# Substitutions in a minibinder against a thiamine pyrophosphate enzyme domain

The target was a thiamine pyrophosphate enzyme TPP-binding domain-containing protein.

Target sequence: MKRIEALQALADLTGHPVVVTCAATSRELASVKDSDNHLYLLDAMGLVGSVATGLALSLDTSAPKVVGIEGDGSLLMNPNVLPTGGYLAPDNLLLVLLDNGVYGSTGDLPTYSSRIDLGRLAAAVGWTTRSTATVDGLKTAFGELLTVRGPAFLHARIEAGNAQGIEKLLIDPVTITDRFTRWLREVHASAVAA

Starting binder sequence: GRFEELREALEKIAEGLDEESKRKFRSIANQILLVVFLLVEKFGVSDEKWEELKEIIVDAMEAFFKNNGNGNSSESANKILQIIFAFVVKR

The predicted pose of the binder on its target:
Amino acid sequence: MKRIEALQALADLTGHPVVVTCAATSRELASVKDSDNHLYLLDAMGLVGSVATGLALSLDTSAPKVVGIEGDGSLLMNPNVLPTGGYLAPDNLLLVLLDNGVYGSTGDLPTYSSRIDLGRLAAAVGWTTRSTATVDGLKTAFGELLTVRGPAFLHARIEAGNAQGIEKLLIDPVTITDRFTRWLREVHASAVAA
Amino acid sequence: GRFEELREALEKIAEGLDEESKRKFRSIANQILLVVFLLVEKFGVSDEKWEELKEIIVDAMEAFFKNNGNGNSSESANKILQIIFAFVVKR
């Protein structure tokens, strides 16, 4: 499946705090559906797992899960997210890995995920994991993992390459964080300081 | 208050940067501060631990810029968040 097809399958994120990696992932998700609950991390790669974990730890576990969306290259910039989430064991964290096996910014040089199973790595350190390579498998796995207590990891294998004709995401990163914070206050009132 | 002092300290560092570095610094700082404020509100932090945490955040963000942004910006931010988890979340 293509990345944009995977993001289309995940488009019903209403009520979830969503943390999204920079570049093509953010642009493609925003083209499918942009919303105030999407925290696009546009200026740094590899922050999704840590930011999503912090949000999950800070929010009421009765609220909709925090969903982190990142690529294999982004995860591998901070693989410590996996043992951290396994140790802290937040009940309300779901990481979605969009794994294409390459660093797209380098002309598709292979990542470690071309030979290393990142889903098995997550499972080894305490994450409830599902793996898929199809849109239908993704929908099923996502629905199952939304009901899981403890940290959840969805390993989605995708094709290399980016959707064509997608505009740059030109929203100021400070504005993105501000609108997300306001949304969080309205939906998760007990979790947000003034 | 506590959070405003931290914002001001980070903004002083940002003001010393060129425009592209300033924009990037502010973006990353806002993402870190969102998580920090939520965690400190949820779990609480003593005044002593807060002063230590504040220094760690300021020093790490400044050290990232001192390397002319050539270091991995997510590495510095991830280190800050890991330290915050250790300071505020008891297991």
């Amino acid at each position: 499946m293509k990345r944009i097809e995977a993001l289309q399958a995940l488009a019903d994120l209403t009520g979830h705090p969503v943390v999204v990696t920079c570049a093509a992932t953010s642009r493609e998700l925003a083209s499918v559906k942009d919303s105030d609950n999407h925290l696009y991390l546009l200026d740094a790669m590899g922050l999704v797992g840590s930011v999503a974990t912090g949000l999950a730890l800070s929010l009421d576990t009765s609220a909709p899960k925090v969903v982190g969306i990142e690529g294999d290259g982004s995860l591998l910039m901070n693989p410590n997210v996996l043992p951290t989430g396994g140790y802290l064991a937040p009940d309300n964290l779901l990481l979605v890995l969009l794994d294409n096996g390459v660093y797209g910014s380098t002309g598709d040089l292979p990542t470690y995920s071309s030979r290393i199973d990142l889903g098995r790595l997550a499972a080894a350190v305490g994450w409830t994991t599902r793996s898929t390579a199809t849109v239908d498998g993704l929908k099923t796995a996502f629905g199952e993992l939304l009901t899981v207590r403890g940290p959840a990891f969805l390993h989605a294998r995708i094709e290399a390459g980016n959707a064509q004709g997608i505009e740059k995401l030109l929203i100021d990163p400070v504005t993105i964080t501000d609108r997300f914070t306001r949304w969080l206050r309205e939906v998760h009132a007990s979790a947000v300081a003034a | 208050g506590r959070f405003e002092e931290l914002r001001e300290a980070l903004e002083k560092i940002a003001e010393g940067l060129d425009e592209e570095s300033k924009r990037k610094f502010r973006s990353i700082a806002n993402q870190i501060l969102l998580v920090v404020f939520l965690l400190v509100e949820k779990f609480g932090v003593s005044d002593e631990k807060w002063e230590e945490l504040k220094e760690i955040i300021v020093d790490a963000m400044e050290a990232f810029f001192k390397n002319n942004g050539n270091g991995n910006s997510s590495e510095s931010a991830n280190k800050i968040l890991q330290i915050i988890f250790a300071f505020v979340v008891k297991r």

All structures and outcomes were computed rather than measured, with each effect judged by comparing predicted interfaces.

## Trial 1: Leu81Glu

Leu81, on the binder's fourth helix, rested against target Ser50. Predicted affinity fell with glutamate there, so leucine stayed. Glu81 still reached Ser50, but binder Asn78 lost its hydrogen bond to the target's Gly46 backbone. Burying a carboxylate without a compensating charge was probably costly.

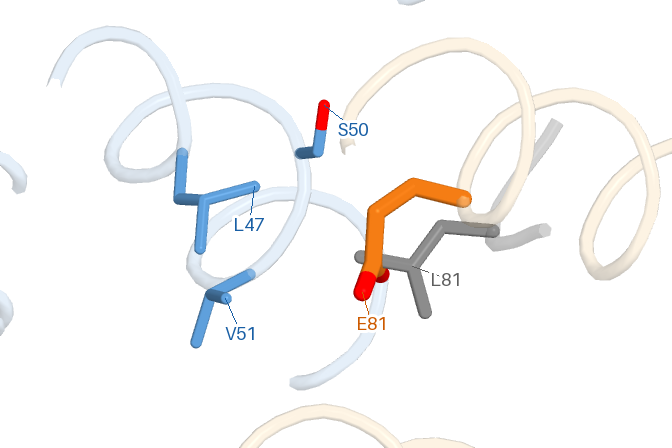
Leu81Glu, with the old side chain in gray, the new one in orange, and target Leu47, Ser50 and Val51 in blue. These views use one predicted model apiece and draw its polar contacts as dashes; the text follows the consensus of the predictions, so the two can differ.

## Trial 2: Val35Thr

Val35, on the binder's second helix, sat against target Val51 and Gly54. Threonine made a far poorer predicted binder and was dropped. Thr35 kept only Gly54, and binder Leu39 came away from target Leu57 and Ser58. Since threonine and valine are nearly the same shape, the likely problem was a hydroxyl in a nonpolar spot.

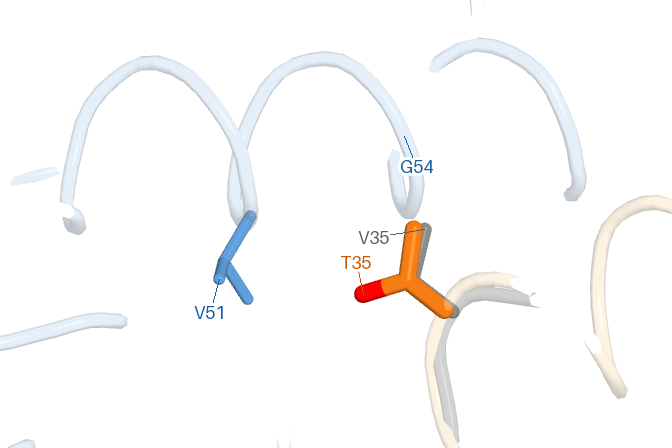
Val35Thr beside target Val51 and Gly54.

## Trial 3: Glu41Asp, Gln82Arg and Arg91Ile

In the binder, Glu41 grazed target Ala193, Gln82 hydrogen-bonded to target Thr84, and Arg91 lay along target Tyr87 and Leu88, bonding to the latter's backbone. The combination underperformed in silico and was discarded. Asp41 remained peripheral, while neither Arg82 nor Ile91 held a consistent contact. The lost hydrogen bonds may have mattered, but no substitution was isolated.

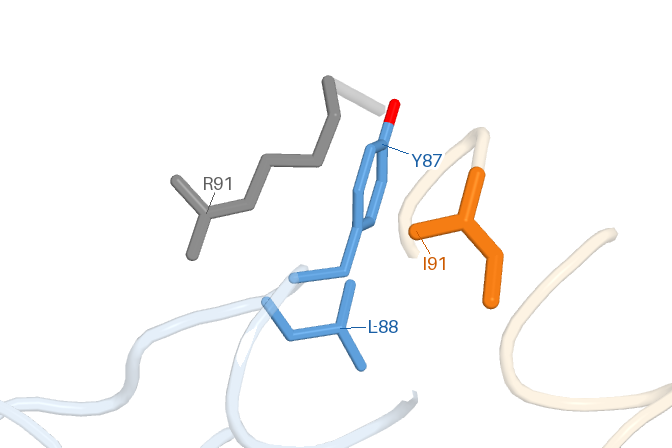
Arg91Ile near target Tyr87 and Leu88, with the old binder superposed on the new pose.

## Trial 4: Glu41Phe, Ser74Lys and Arg91Met

Binder Glu41 and Arg91 changed again, now with Ser74, which hydrogen-bonded to the target's Met45 backbone and touched Gly46 and Leu47. The modelled interaction got much weaker, and none of the substitutions was kept. Phe41 met target Ala191 and Ala193, Lys74 moved to target Met77, Met91 found no stable partner, and the binder shifted. Lysine may have been too long for serine's niche, though the other changes could share the blame.

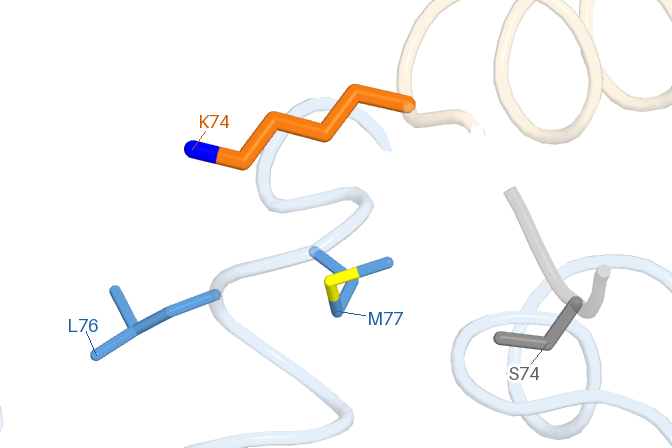
Ser74Lys near target Leu76 and Met77, with the old binder superposed on the new pose.

## Trial 5: Asn78His, Leu81Tyr and Phe85Leu

Binder Asn78 hydrogen-bonded to target Gly46, Ser50 and Asn78, while binder Leu81 touched that same serine. Binder Phe85 spanned target Thr53, Gly54, Leu57, Thr84 and Leu88. Replacing all three was predicted to be damaging, leaving the start as the best design so far. His78 touched target Asn78 and Asn80 without the old hydrogen bonds, Tyr81 covered target Leu47, Ser50 and Val51, and Leu85 reached only target Thr53. Losing the phenyl ring's broad coverage was one plausible cause.

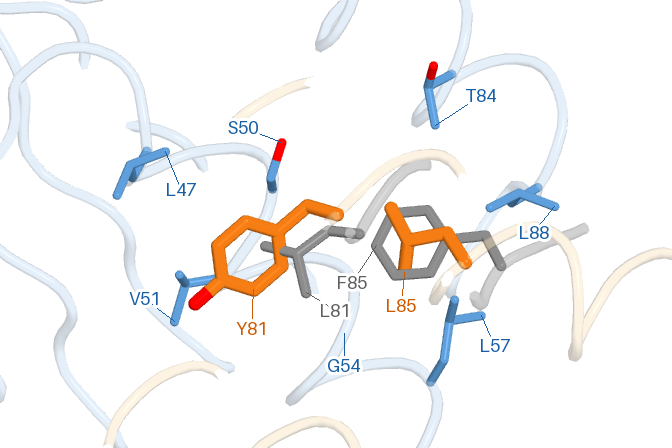
Phe85Leu and Leu81Tyr among target Leu47, Ser50, Val51, Gly54, Leu57, Thr84 and Leu88.

## Trial 6: Asn30Ser

Asn30, on the binder's second helix, only brushed target Val174 and Thr177. With serine, predicted affinity rose, and this became the best design so far. Ser30 settled against Thr177 and hydrogen-bonded to it, while binder Leu34 gained contact with target Leu55. The shorter side chain probably let the helix seat more snugly.

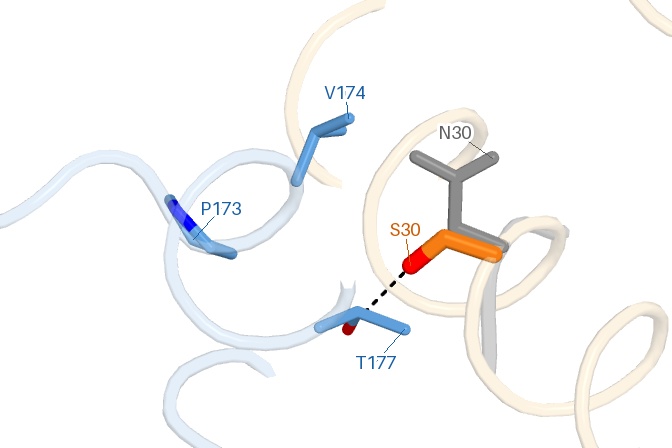
Asn30Ser facing target Pro173, Val174 and Thr177.

## Trial 7: Lys24Asp, Phe37Asp and Ala77Gly

Binder Lys24, Phe37 and Ala77 leaned on target Asp43, Arg185 and Leu47, respectively. The variant was a poorer predicted binder than the Ser30 design and was set aside. Asp37 formed a salt bridge with Arg185, but Asp24 put negative charge beside Asp43. The binder moved, and its Gly77 backbone bonded to target Ser50 and Asn78. Repulsion and the loss of alanine's helix-stabilizing methyl may have outweighed the new bonds.

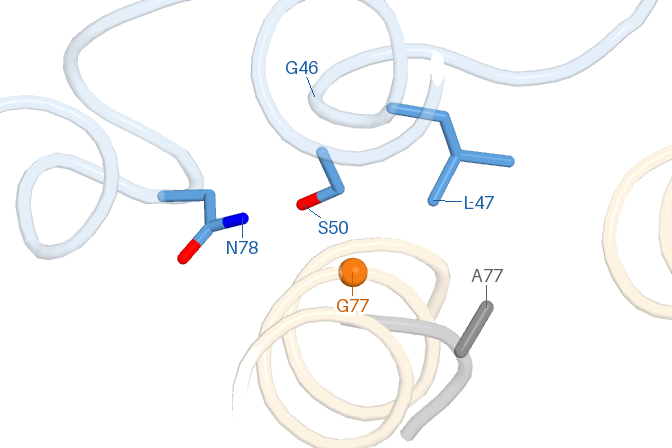
Ala77Gly with target Gly46, Leu47, Ser50 and Asn78.

## Trial 8: Lys79Gln

Lys79, on the binder's fourth helix, had no lasting contact with the target. Glutamine was predicted to be tolerated, but brought no gain and was not kept. Gln79 was equally unengaged, which presumably explains the indifference.

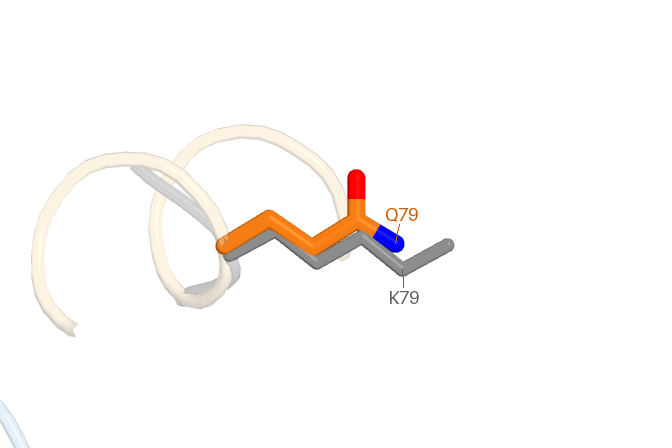
Lys79Gln, with no target residue near enough to draw.

## Trial 9: Leu34Met

Binder Leu34 nestled among target Leu55, Thr177, Phe180 and Thr181. Methionine left predicted affinity about level, so leucine remained. Met34 exchanged Thr181 for target Leu39, suggesting that this pocket accepts hydrophobic side chains of different shapes.

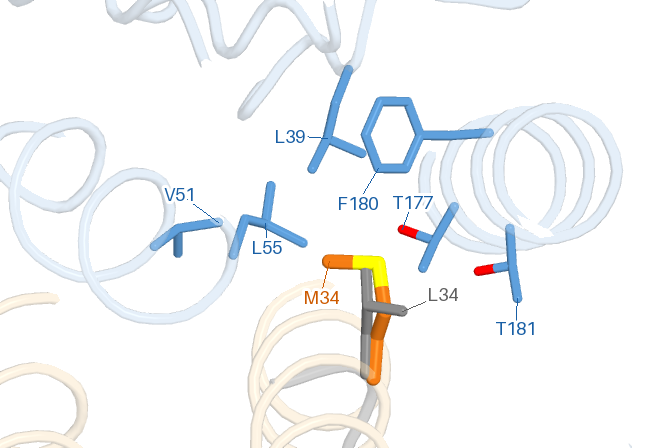
Leu34Met among target Leu39, Val51, Leu55, Thr177, Phe180 and Thr181.

## Trial 10: Phe37Ile, Glu75Gln and Asn78Ser

In the binder, Phe37 lay against target Arg185, Glu75 had no regular partner, and Asn78 hydrogen-bonded to target Gly46, Ser50 and Asn78. This set outperformed the best design so far in silico, and all three substitutions were carried forward with Ser30.

Ile37 no longer engaged the target, while Gln75 gained a hydrogen bond to the target's Met77 backbone. Ser78 kept the bond to Ser50 and still touched target Asn78. Neutral polar groups may suit the target's loop here, but the credit could not be divided among the substitutions.

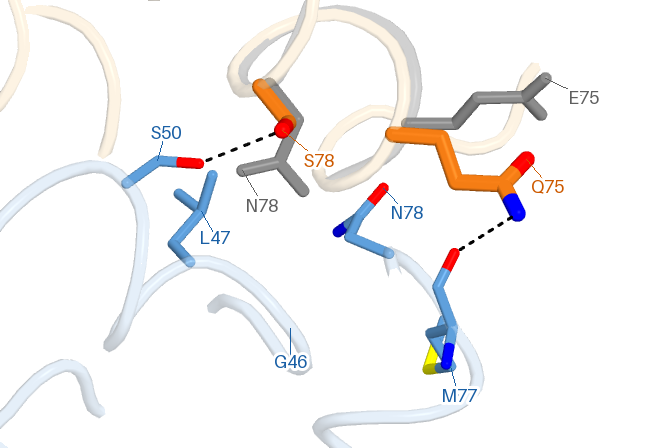
Asn78Ser and Glu75Gln near target Gly46, Leu47, Ser50, Met77 and Asn78.

## Trial 11: Leu34Met

In the updated binder, Leu34 still contacted target Leu55, Thr177, Phe180 and Thr181. The modelled interaction held steady with methionine, which was not adopted. Met34 again traded Thr181 for target Leu39, apparently an even exchange in either background.

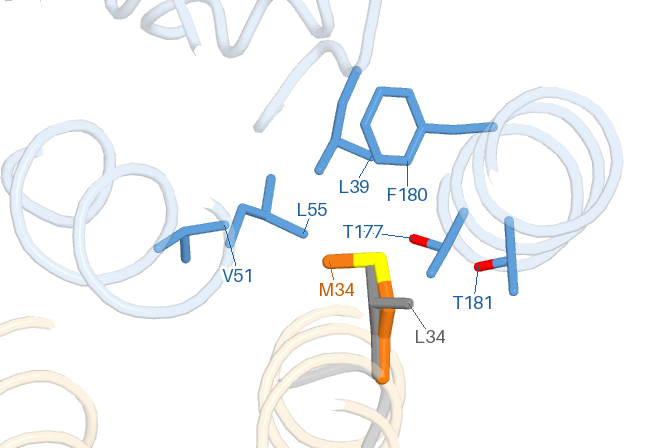
Leu34Met surrounded by target Leu39, Val51, Leu55, Thr177, Phe180 and Thr181.

## Trial 12: Gln75Leu

Binder Gln75 hydrogen-bonded to the backbone of target Met77. Leucine performed about equally in silico, and glutamine stayed. Leu75 lay against Met77 instead, while binder Ser78 lost its contacts with target Ser50 and Asn78. Either nonpolar contact compensated, or those polar interactions contributed little.

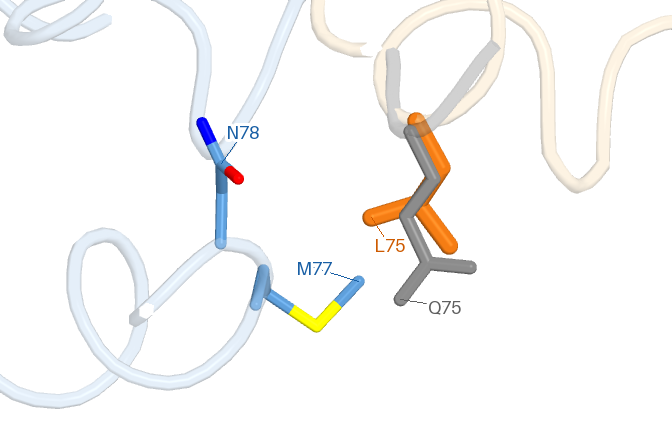
Gln75Leu beside target Met77 and Asn78.

## Trial 13: Leu81Gln

Binder Leu81 by now touched both Ser50 and Val51 of the target. The modelled interaction got weaker with glutamine, and leucine was retained. Gln81 hydrogen-bonded to target Ser50 and Thr84, but the binder repositioned, its Ser74 and Ala77 losing their respective links to target Met45 and Leu47. Together with Leu81Glu, this suggested that polarity is unwelcome here even without charge.

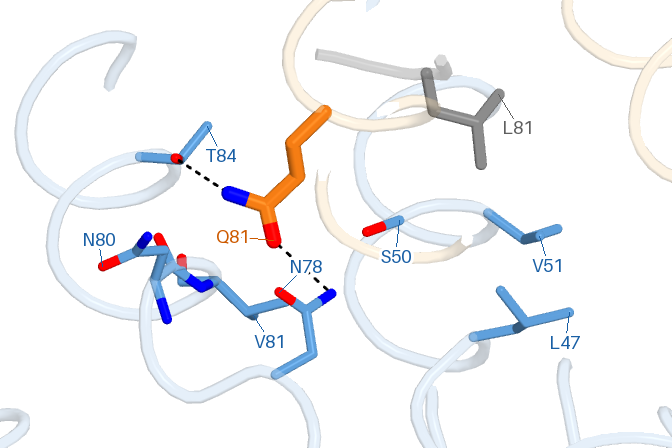
Leu81Gln among target Leu47, Ser50, Val51, Asn78, Asn80, Val81 and Thr84.

## Trial 14: Lys79Gln

Binder Lys79 still stood clear of the target. Predicted affinity was essentially unchanged by glutamine, and lysine stayed. Gln79 found no partner either, consistent with a position outside the interface.

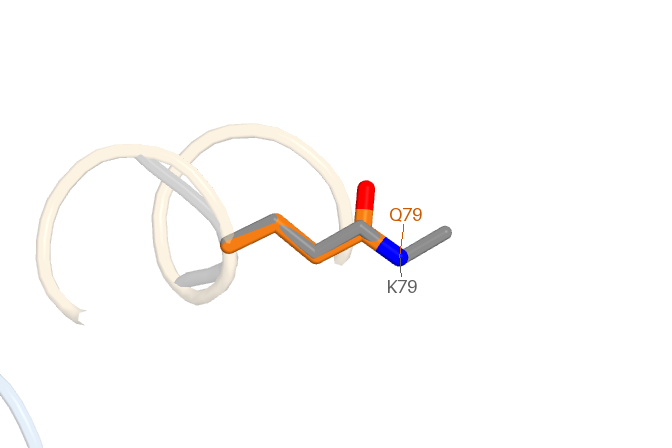
Lys79Gln, with no target residue within drawing range.

## Trial 15: Gln31Asp

Gln31, on the binder's second helix, rested on target Leu41. Aspartate lowered predicted affinity and was not kept. Asp31 gave up Leu41 for a hydrogen bond to target Thr177, which probably did not repay the cost of placing a charge in hydrophobic surroundings.

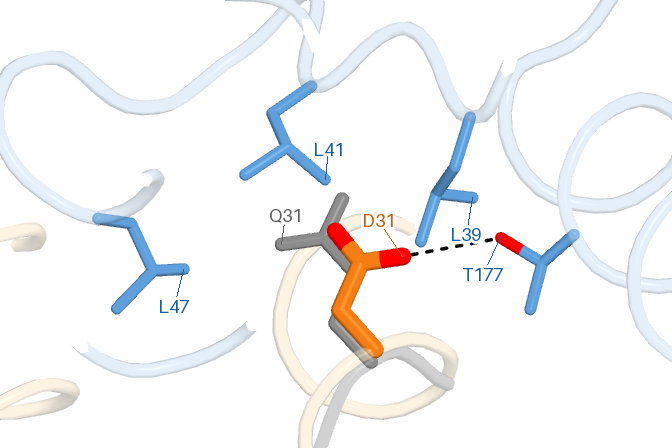
Gln31Asp near target Leu39, Leu41, Leu47 and Thr177.

## Trial 16: Glu4Lys, Ser74His and Ala77Asn

In the binder, Glu4 made no persistent contact, Ser74 bonded to the target's Met45 backbone, and Ala77 touched target Leu47. Together the substitutions were predicted to be tolerated, without a gain that would carry them forward. Lys4 stayed free, His74 bonded to the target's Leu76 backbone, and Asn77 took over the bond to Met45 as the binder shifted. That handover may have offset the contacts lost.

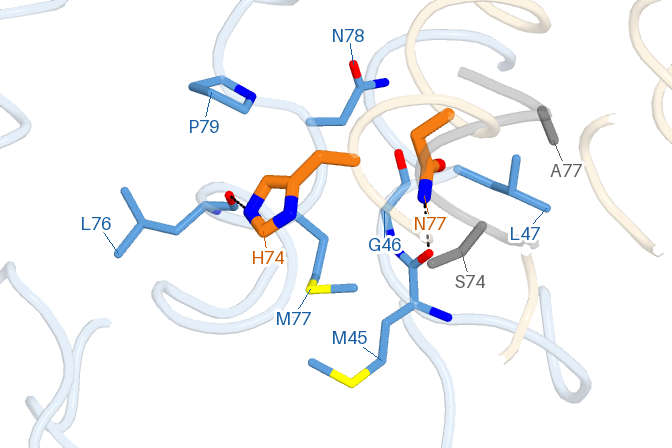
Ser74His and Ala77Asn near target Met45, Gly46, Leu47, Leu76, Met77 and Asn78, with the old binder superposed on the new pose.

## The final design and what the target wants

The overall best came from trial 10 and carried Asn30Ser, Phe37Ile, Glu75Gln and Asn78Ser. It was a better predicted binder than the start, with a confidently modelled interface.

Final binder sequence: GRFEELREALEKIAEGLDEESKRKFRSIASQILLVVILLVEKFGVSDEKWEELKEIIVDAMEAFFKNNGNGNSSQSASKILQIIFAFVVKR

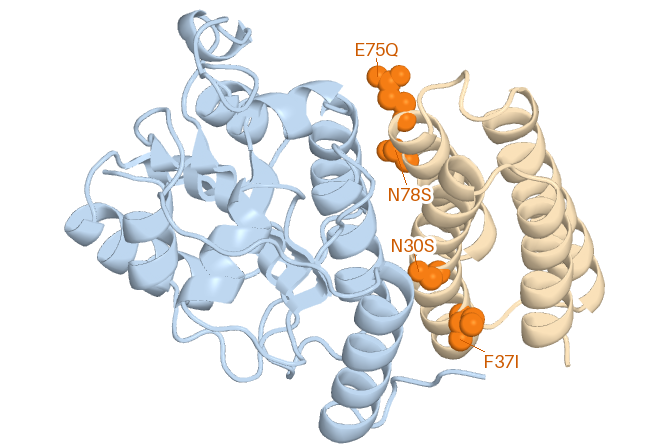
The final complex, with the target in pale blue, the binder in pale orange, and side chains that differ from the start as orange spheres.

The predictions favored a hydrophobic face across the binder's second and fourth helices: leucine or methionine at 34 against target Leu55 and Phe180, valine at 35 against target Val51 and Gly54, and leucine at 81 over target Ser50 and Val51. Binder Phe85 covered a broad patch, although it was never changed alone.

Around that face, they favored neutral polar binder residues, most clearly Ser30 bonding to target Thr177. Binder Gln31, Ser74, Ser78 and Gln82 also engaged the target, while position 75 accepted glutamine or leucine. Target Asp43 was held by binder Arg23 and Ser27, neither of which was varied.

The predictions argued against polar side chains at binder positions 35 and 81, aspartate at 31 and, less certainly, negative charge beside target Asp43. A new hydrogen bond alone did not ensure higher predicted affinity, especially where it displaced nonpolar packing.